Target, a SWIM zinc finger family protein from Bacillaceae: MRDFSELMIEMEIHVNETIMKRGLTYYRENRIMDADIFPTHVHGIVNGKGDDYDTIVYLDQFENSICTCPFNGYCKHIAALVFYVQDHNEFMVEETNSFPAEIRGFSKDDLVQMIQTLGERNSFIRQAVLDYIRKEKP

Starting nanobody binder, numbered sequentially: QVQLQESGGGLVQAGGSLRLSCAASGSVDDIRINGWYRQAPGKQRELVAVINNQGTFYADSVKGRFTISRDNAKNTVYLQMDSLRPEDTAVYYCNARTNDDSDEPYWGQGTQVTVSS

All structures and binding outcomes here come from computation rather than experiment.

## Design 1: G55Q+F57L+D100Y

In the binder's CDR2, Gly55 grazes target Ile66 and Phe57 rests on target Ile56, while CDR3 Asp100 brushes target Tyr53 and Pro70. Owing to these substitutions, the complex is predicted to weaken, and the starting design remains the incumbent. No reliable pose emerges, so the loss cannot be traced to any one change.

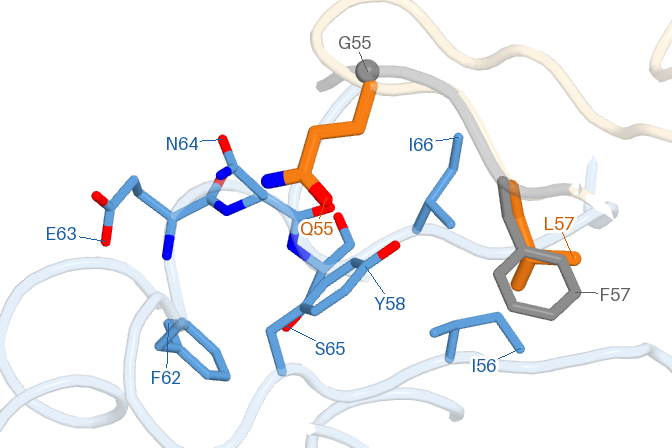
G55Q+F57L overlaid on the incumbent's pose near target Ile56 and Ile66, with old side chains gray, new ones orange and target residues blue. These views use one predicted model apiece and draw its polar contacts as dashes; only those that persist from model to model count as bonds in the text.

## Design 2: R97T+D100G

CDR3 Arg97 forms a salt bridge with target Asp51, hydrogen-bonds to the backbone of Asp52 and Thr68, and lies against Tyr53 and Pro70. Binder Asp100 is peripheral. With R97T+D100G, the binder likely ranks below the incumbent. Its placement is uncertain, but short, neutral threonine probably cannot replace arginine's reach or charge.

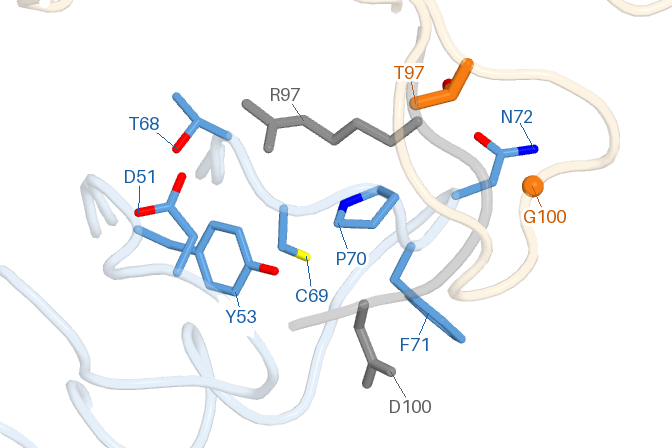
R97T+D100G with target Asp51, Tyr53, Thr68 and Pro70.

## Design 3: G55Y+N99M+D100Y

All three binder positions make only glancing contact: Gly55 with target Ile66, CDR3 Asn99 with Pro70, and Asp100 with Tyr53 and Pro70. Evaluated for their predicted effect on binding, the substitutions are unfavorable. No dependable pose shows why, though three bulky side chains may be hard to accommodate together.

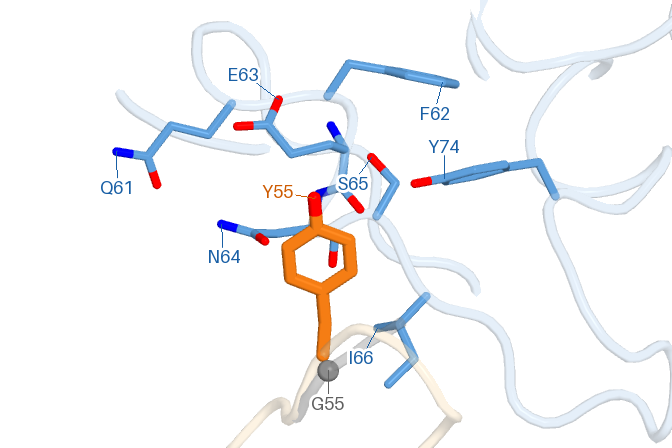
G55Y overlaid on the incumbent's pose beside target Glu63 through Ile66.

## Design 4: I33V+T98V+N99S

CDR1 Ile33 has no steady target contact, and CDR3 Thr98 and Asn99 only skim target Pro70. These substitutions send predicted binding up, making this design the incumbent.

The pose shifts, and Val33 settles against target Thr68 while Val98 and Ser99 stay marginal. Binder Gln54 trades its hydrogen bond with target Tyr74 for one to the Gly73 backbone, and binder Asp103 engages target Lys49. Binder Asn34 and Val50 lose contact with target Cys69 and Ile66, respectively. The gain may reflect this reseating as a whole.

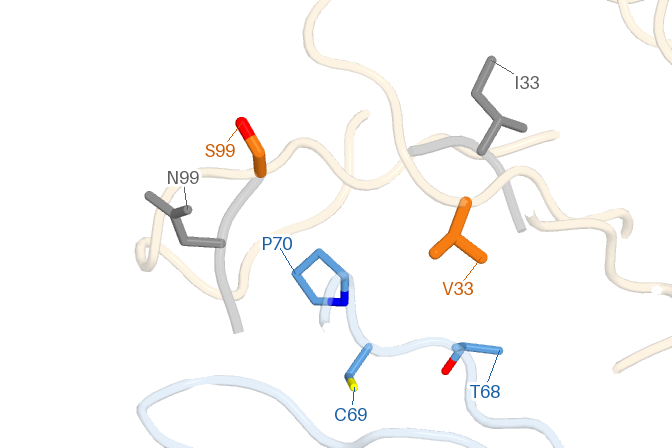
I33V+N99S with target Thr68, Cys69 and Pro70.

## Design 5: G55P+R97L

Binder Gly55 still grazes target Ile66, and Arg97 holds target Asp51, Asp52, Tyr53 and Thr68. Owing to G55P+R97L, the modelled complex weakens sharply. It has no trustworthy pose. Leucine cannot supply arginine's salt bridge or side-chain hydrogen bonds, and proline may distort CDR2, so either could be responsible.

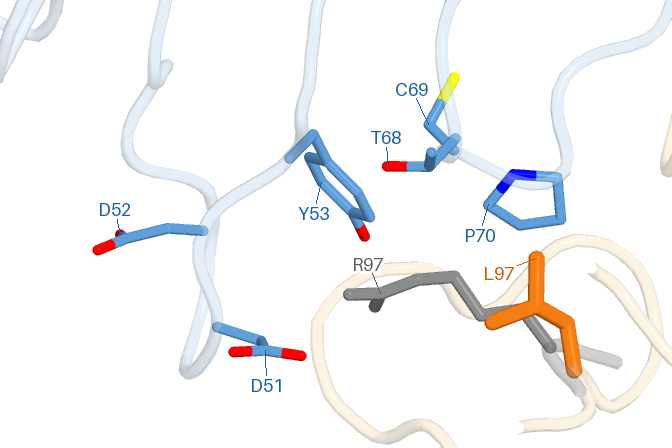
R97L overlaid on the incumbent's pose among target Asp51, Asp52, Tyr53 and Thr68.

## Design 6: G55N+D100T

Binder Gly55 offers target Ile66 no side chain, and Asp100 now lacks a steady partner. With G55N+D100T, the binder likely ranks above the incumbent, and both substitutions carry forward.

Asn55 hydrogen-bonds to the backbone of target Glu63, Asn64 and Ser65 and nestles against Asn64 and Ile66. Binder Val50 regains target Ile66, and Arg97 adds a hydrogen bond to target Thr68. Since Thr100 makes no steady contact, the likelier contributor is Asn55, whose small amide suits exposed backbone.

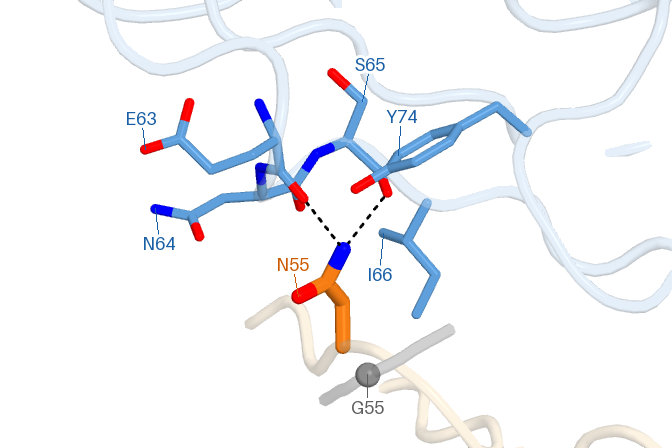
G55N with target Glu63, Asn64, Ser65 and Ile66.

## Design 7: D29S+R32Y

In CDR1, Asp29 has no lasting target contact and Arg32 leans on target Pro70. The computed verdict on D29S+R32Y is strongly unfavorable. Tyr32 bonds to the target's Thr68 backbone and covers Cys69 and Pro70, while binder Arg97 loses Pro70 and its added Thr68 hydrogen bond. The ring may crowd Arg97, although removing Asp29 could also matter.

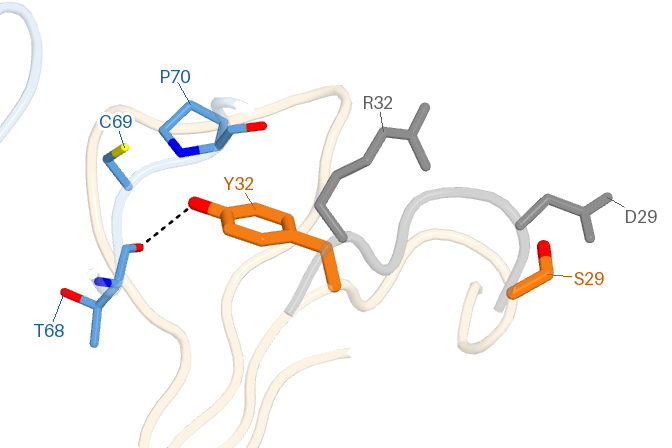
D29S+R32Y with target Thr68, Cys69 and Pro70.

## Design 8: R97E

Binder Arg97 links target Asp51, Asp52 and Tyr53 to Thr68 and Pro70. R97E alone sends predicted binding far below the incumbent's. No credible pose remains. Glutamate would put negative charge beside target Asp51, probably turning attraction into repulsion, and this single substitution isolates the position's importance.

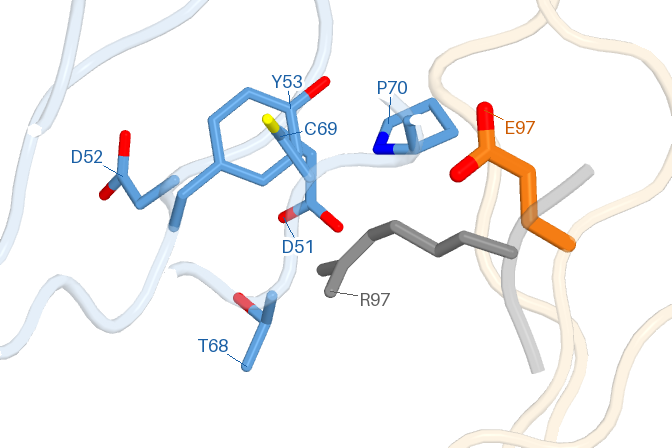
R97E overlaid on the incumbent's pose near target Asp51, Tyr53, Thr68 and Pro70.

## Design 9: R32N+P105G

Binder Arg32 rests on target Pro70, and CDR3 Pro105 just reaches target Asp51. Owing to R32N+P105G, the complex is expected to strengthen, and this design becomes the incumbent.

Asn32 keeps the Pro70 contact and adds a hydrogen bond to its backbone, while Gly105 has no steady partner. Binder Leu47 gains target Thr68, though Tyr37 and Arg97 lose hydrogen bonds to target Asp54 and Thr68, respectively. The new backbone bond may help, as may a more flexible CDR3.

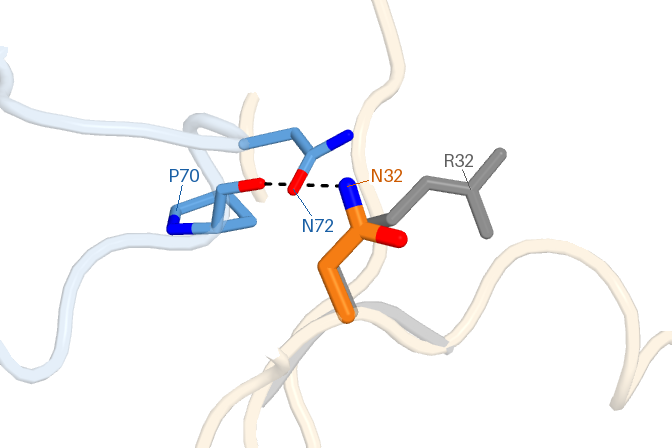
R32N near target Pro70 and Asn72, with the old binder overlaid on the new pose.

## Design 10: D29S+N32Y+S99N

Binder Asn32 bonds to the backbone of target Pro70, Ser99 brushes that proline, and Asp29 has no steady contact. With these substitutions, the binder likely ranks far below the incumbent. Tyr32 touches target Pro70 and Asn72 but lacks the backbone bond, and Ser29 and Asn99 add nothing new. That lost bond may contribute, but the contacts hardly explain so large a drop.

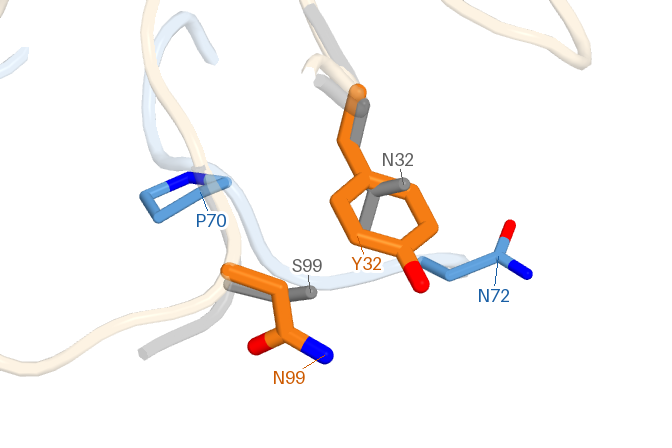
N32Y+S99N with target Pro70 and Asn72.

## Design 11: N53S+F57I

In CDR2, Asn53 now only grazes target Asn72, while Phe57 lies across target His41 and Ile56. The predicted effect of N53S+F57I on binding is strongly unfavorable. The binder cannot be placed reliably. Isoleucine may cover these strand residues less well than a flat ring, though N53S may share the blame.

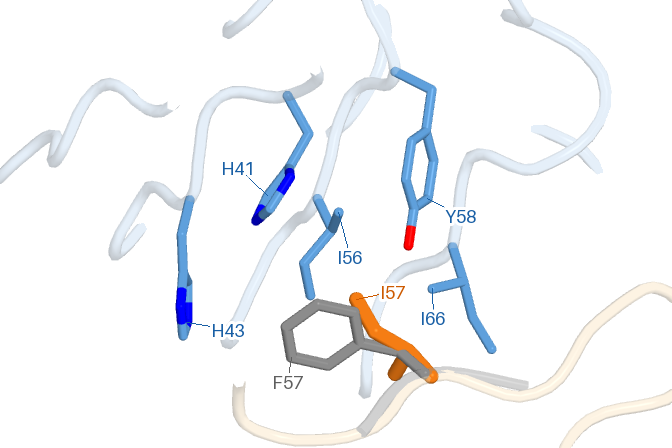
F57I overlaid on the incumbent's pose near target His41, Ile56 and Ile66.

## Design 12: V98F+S102N

In CDR3, Val98 skims target Pro70 and Ser102 has no regular partner. V98F+S102N brings predicted binding down against the incumbent. Phe98 still only skims Pro70, and Asn102 scarcely reaches target Lys49. Binder Leu47 moves from target Thr68 to His43, and Tyr37 recovers its bond to target Asp54. These mixed changes leave the loss unexplained.

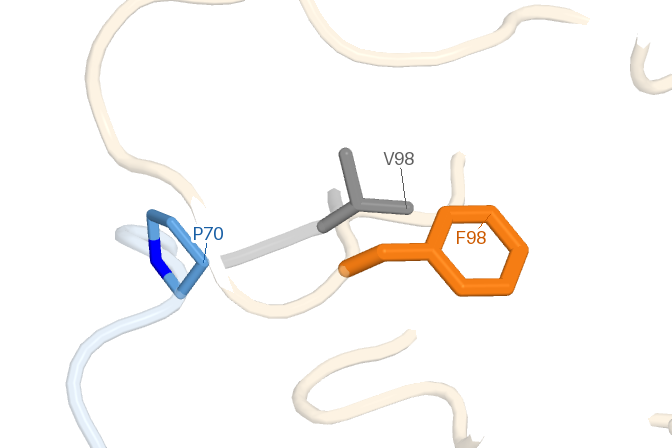
V98F near target Pro70, with the old binder overlaid on the new pose.

## Design 13: Y58E

The binder's CDR2 Tyr58 makes no steady target contact. Owing to Y58E, the modelled complex strengthens, and the substitution is kept. Glu58 has no steady contact either, but nearby framework Asp60 gains a hydrogen bond to target His41. The benefit therefore appears indirect, perhaps through a local adjustment of the binder.

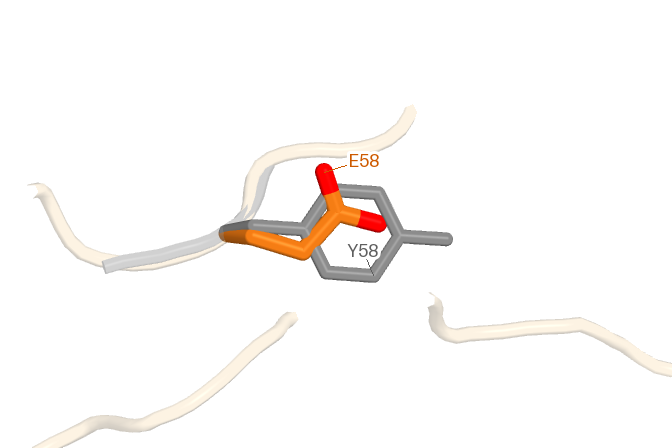
Y58E, with no target residue close enough to draw.

## Design 14: N32T+T56V

Binder Asn32 both touches and hydrogen-bonds to target Pro70, and CDR2 Thr56 brushes target Ile66. With N32T+T56V, the binder likely ranks alongside the incumbent, which stays. Thr32 gives up close packing but retains the bond to the Pro70 backbone, and Val56 remains marginal. This suggests that another small hydrogen-bond donor can serve at position 32.

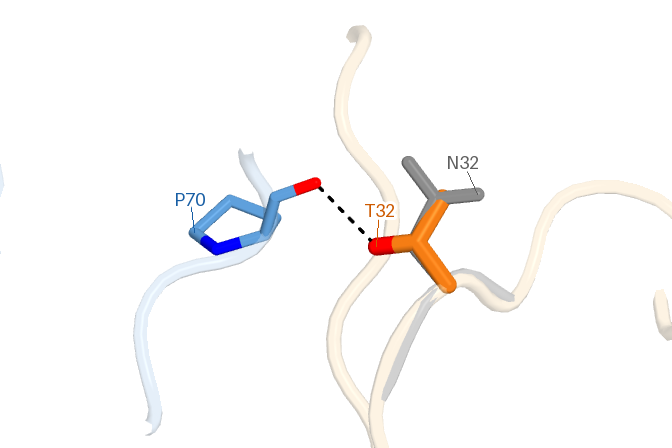
N32T beside target Pro70, with the old binder overlaid on the new pose.

## Design 15: N55Y+S102Q

Binder Asn55 bonds along the target backbone from Glu63 to Ser65, whereas Ser102 has no steady contact. The computed call on N55Y+S102Q is unfavorable. Of those bonds, Tyr55 keeps only the one to Glu63, and Gln102 merely grazes target Lys49 and Gly50. Binder Gln54 loses its bonds to target Asn72 and Gly73, and Phe57 leaves target Ile66, suggesting that the larger ring unsettles CDR2.

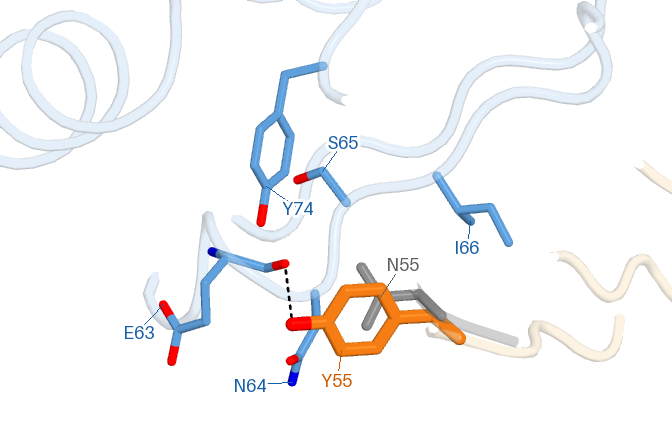
N55Y with target Glu63 through Ile66 and Tyr74.

## Design 16: N32Y+N55S

Both binder asparagines hold target backbone, Asn32 at Pro70 and Asn55 from Glu63 to Ser65. N32Y+N55S takes predicted binding down against the incumbent. Tyr32 exchanges the Pro70 bond for bonds to target Asn72 and Gly73, while Ser55 holds only target Asn64. Binder Gln54 loses its Gly73 bond, and Phe57 again leaves target Ile66. Serine is probably too short to replace asparagine, and tyrosine's new contacts apparently do not compensate.

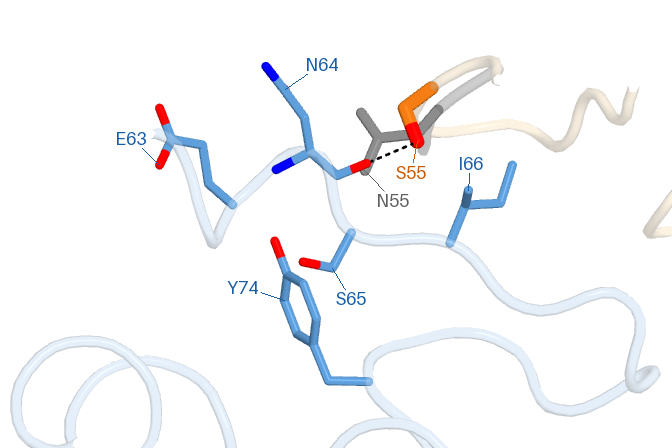
N55S with target Glu63, Asn64, Ser65 and Ile66.

## What the predictions favor

The best overall is design 13, which carries R32N+I33V+G55N+Y58E+T98V+N99S+D100T+P105G. Its interface is confidently modelled, and it is predicted to bind far better than the starting nanobody.

Final sequence: QVQLQESGGGLVQAGGSLRLSCAASGSVDDINVNGWYRQAPGKQRELVAVINNQNTFEADSVKGRFTISRDNAKNTVYLQMDSLRPEDTAVYYCNARVSTDSDEGYWGQGTQVTVSS

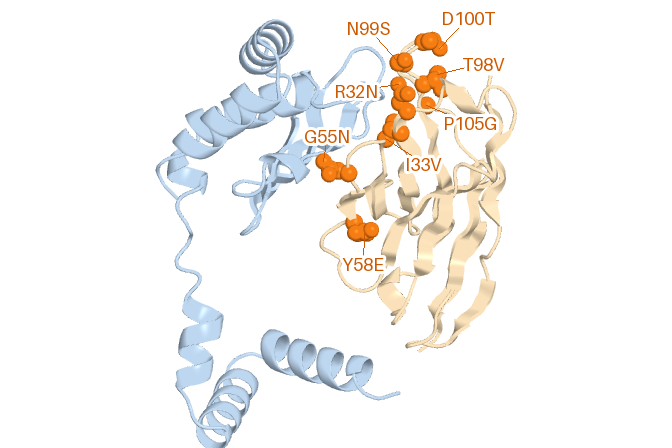
The final complex, with the target pale blue, the binder pale orange and side chains that differ from the start as orange spheres.

The predictions most clearly favor arginine at binder position 97, long and positive enough to pair with target Asp51 while reaching Tyr53, Thr68 and Pro70. They also favor compact polar side chains facing the target's loop backbone: asparagine at 55 for Glu63 through Ser65, and asparagine or threonine at 32 for Pro70. These two preferences are inferred from combined substitutions.

Binder Val33, Leu47 and Val50 provide nonpolar contact around target Thr68, and aromatic Phe57 covers target His41, Ile56 and Ile66. Binder Gln54 adds hydrogen bonds to target Asn72 and Gly73, and Asp60 bonds to target His41, with Glu58 apparently helping indirectly.

The predictions argue against replacing Arg97, particularly with an acid, and against exchanging Phe57 for an aliphatic residue. Every design that introduces an aromatic ring at binder position 32, 55, 98 or 100 also has weaker predicted binding, though always alongside other substitutions. Against this target's loops, the predictions favor a small, well-placed hydrogen-bonding group over added bulk.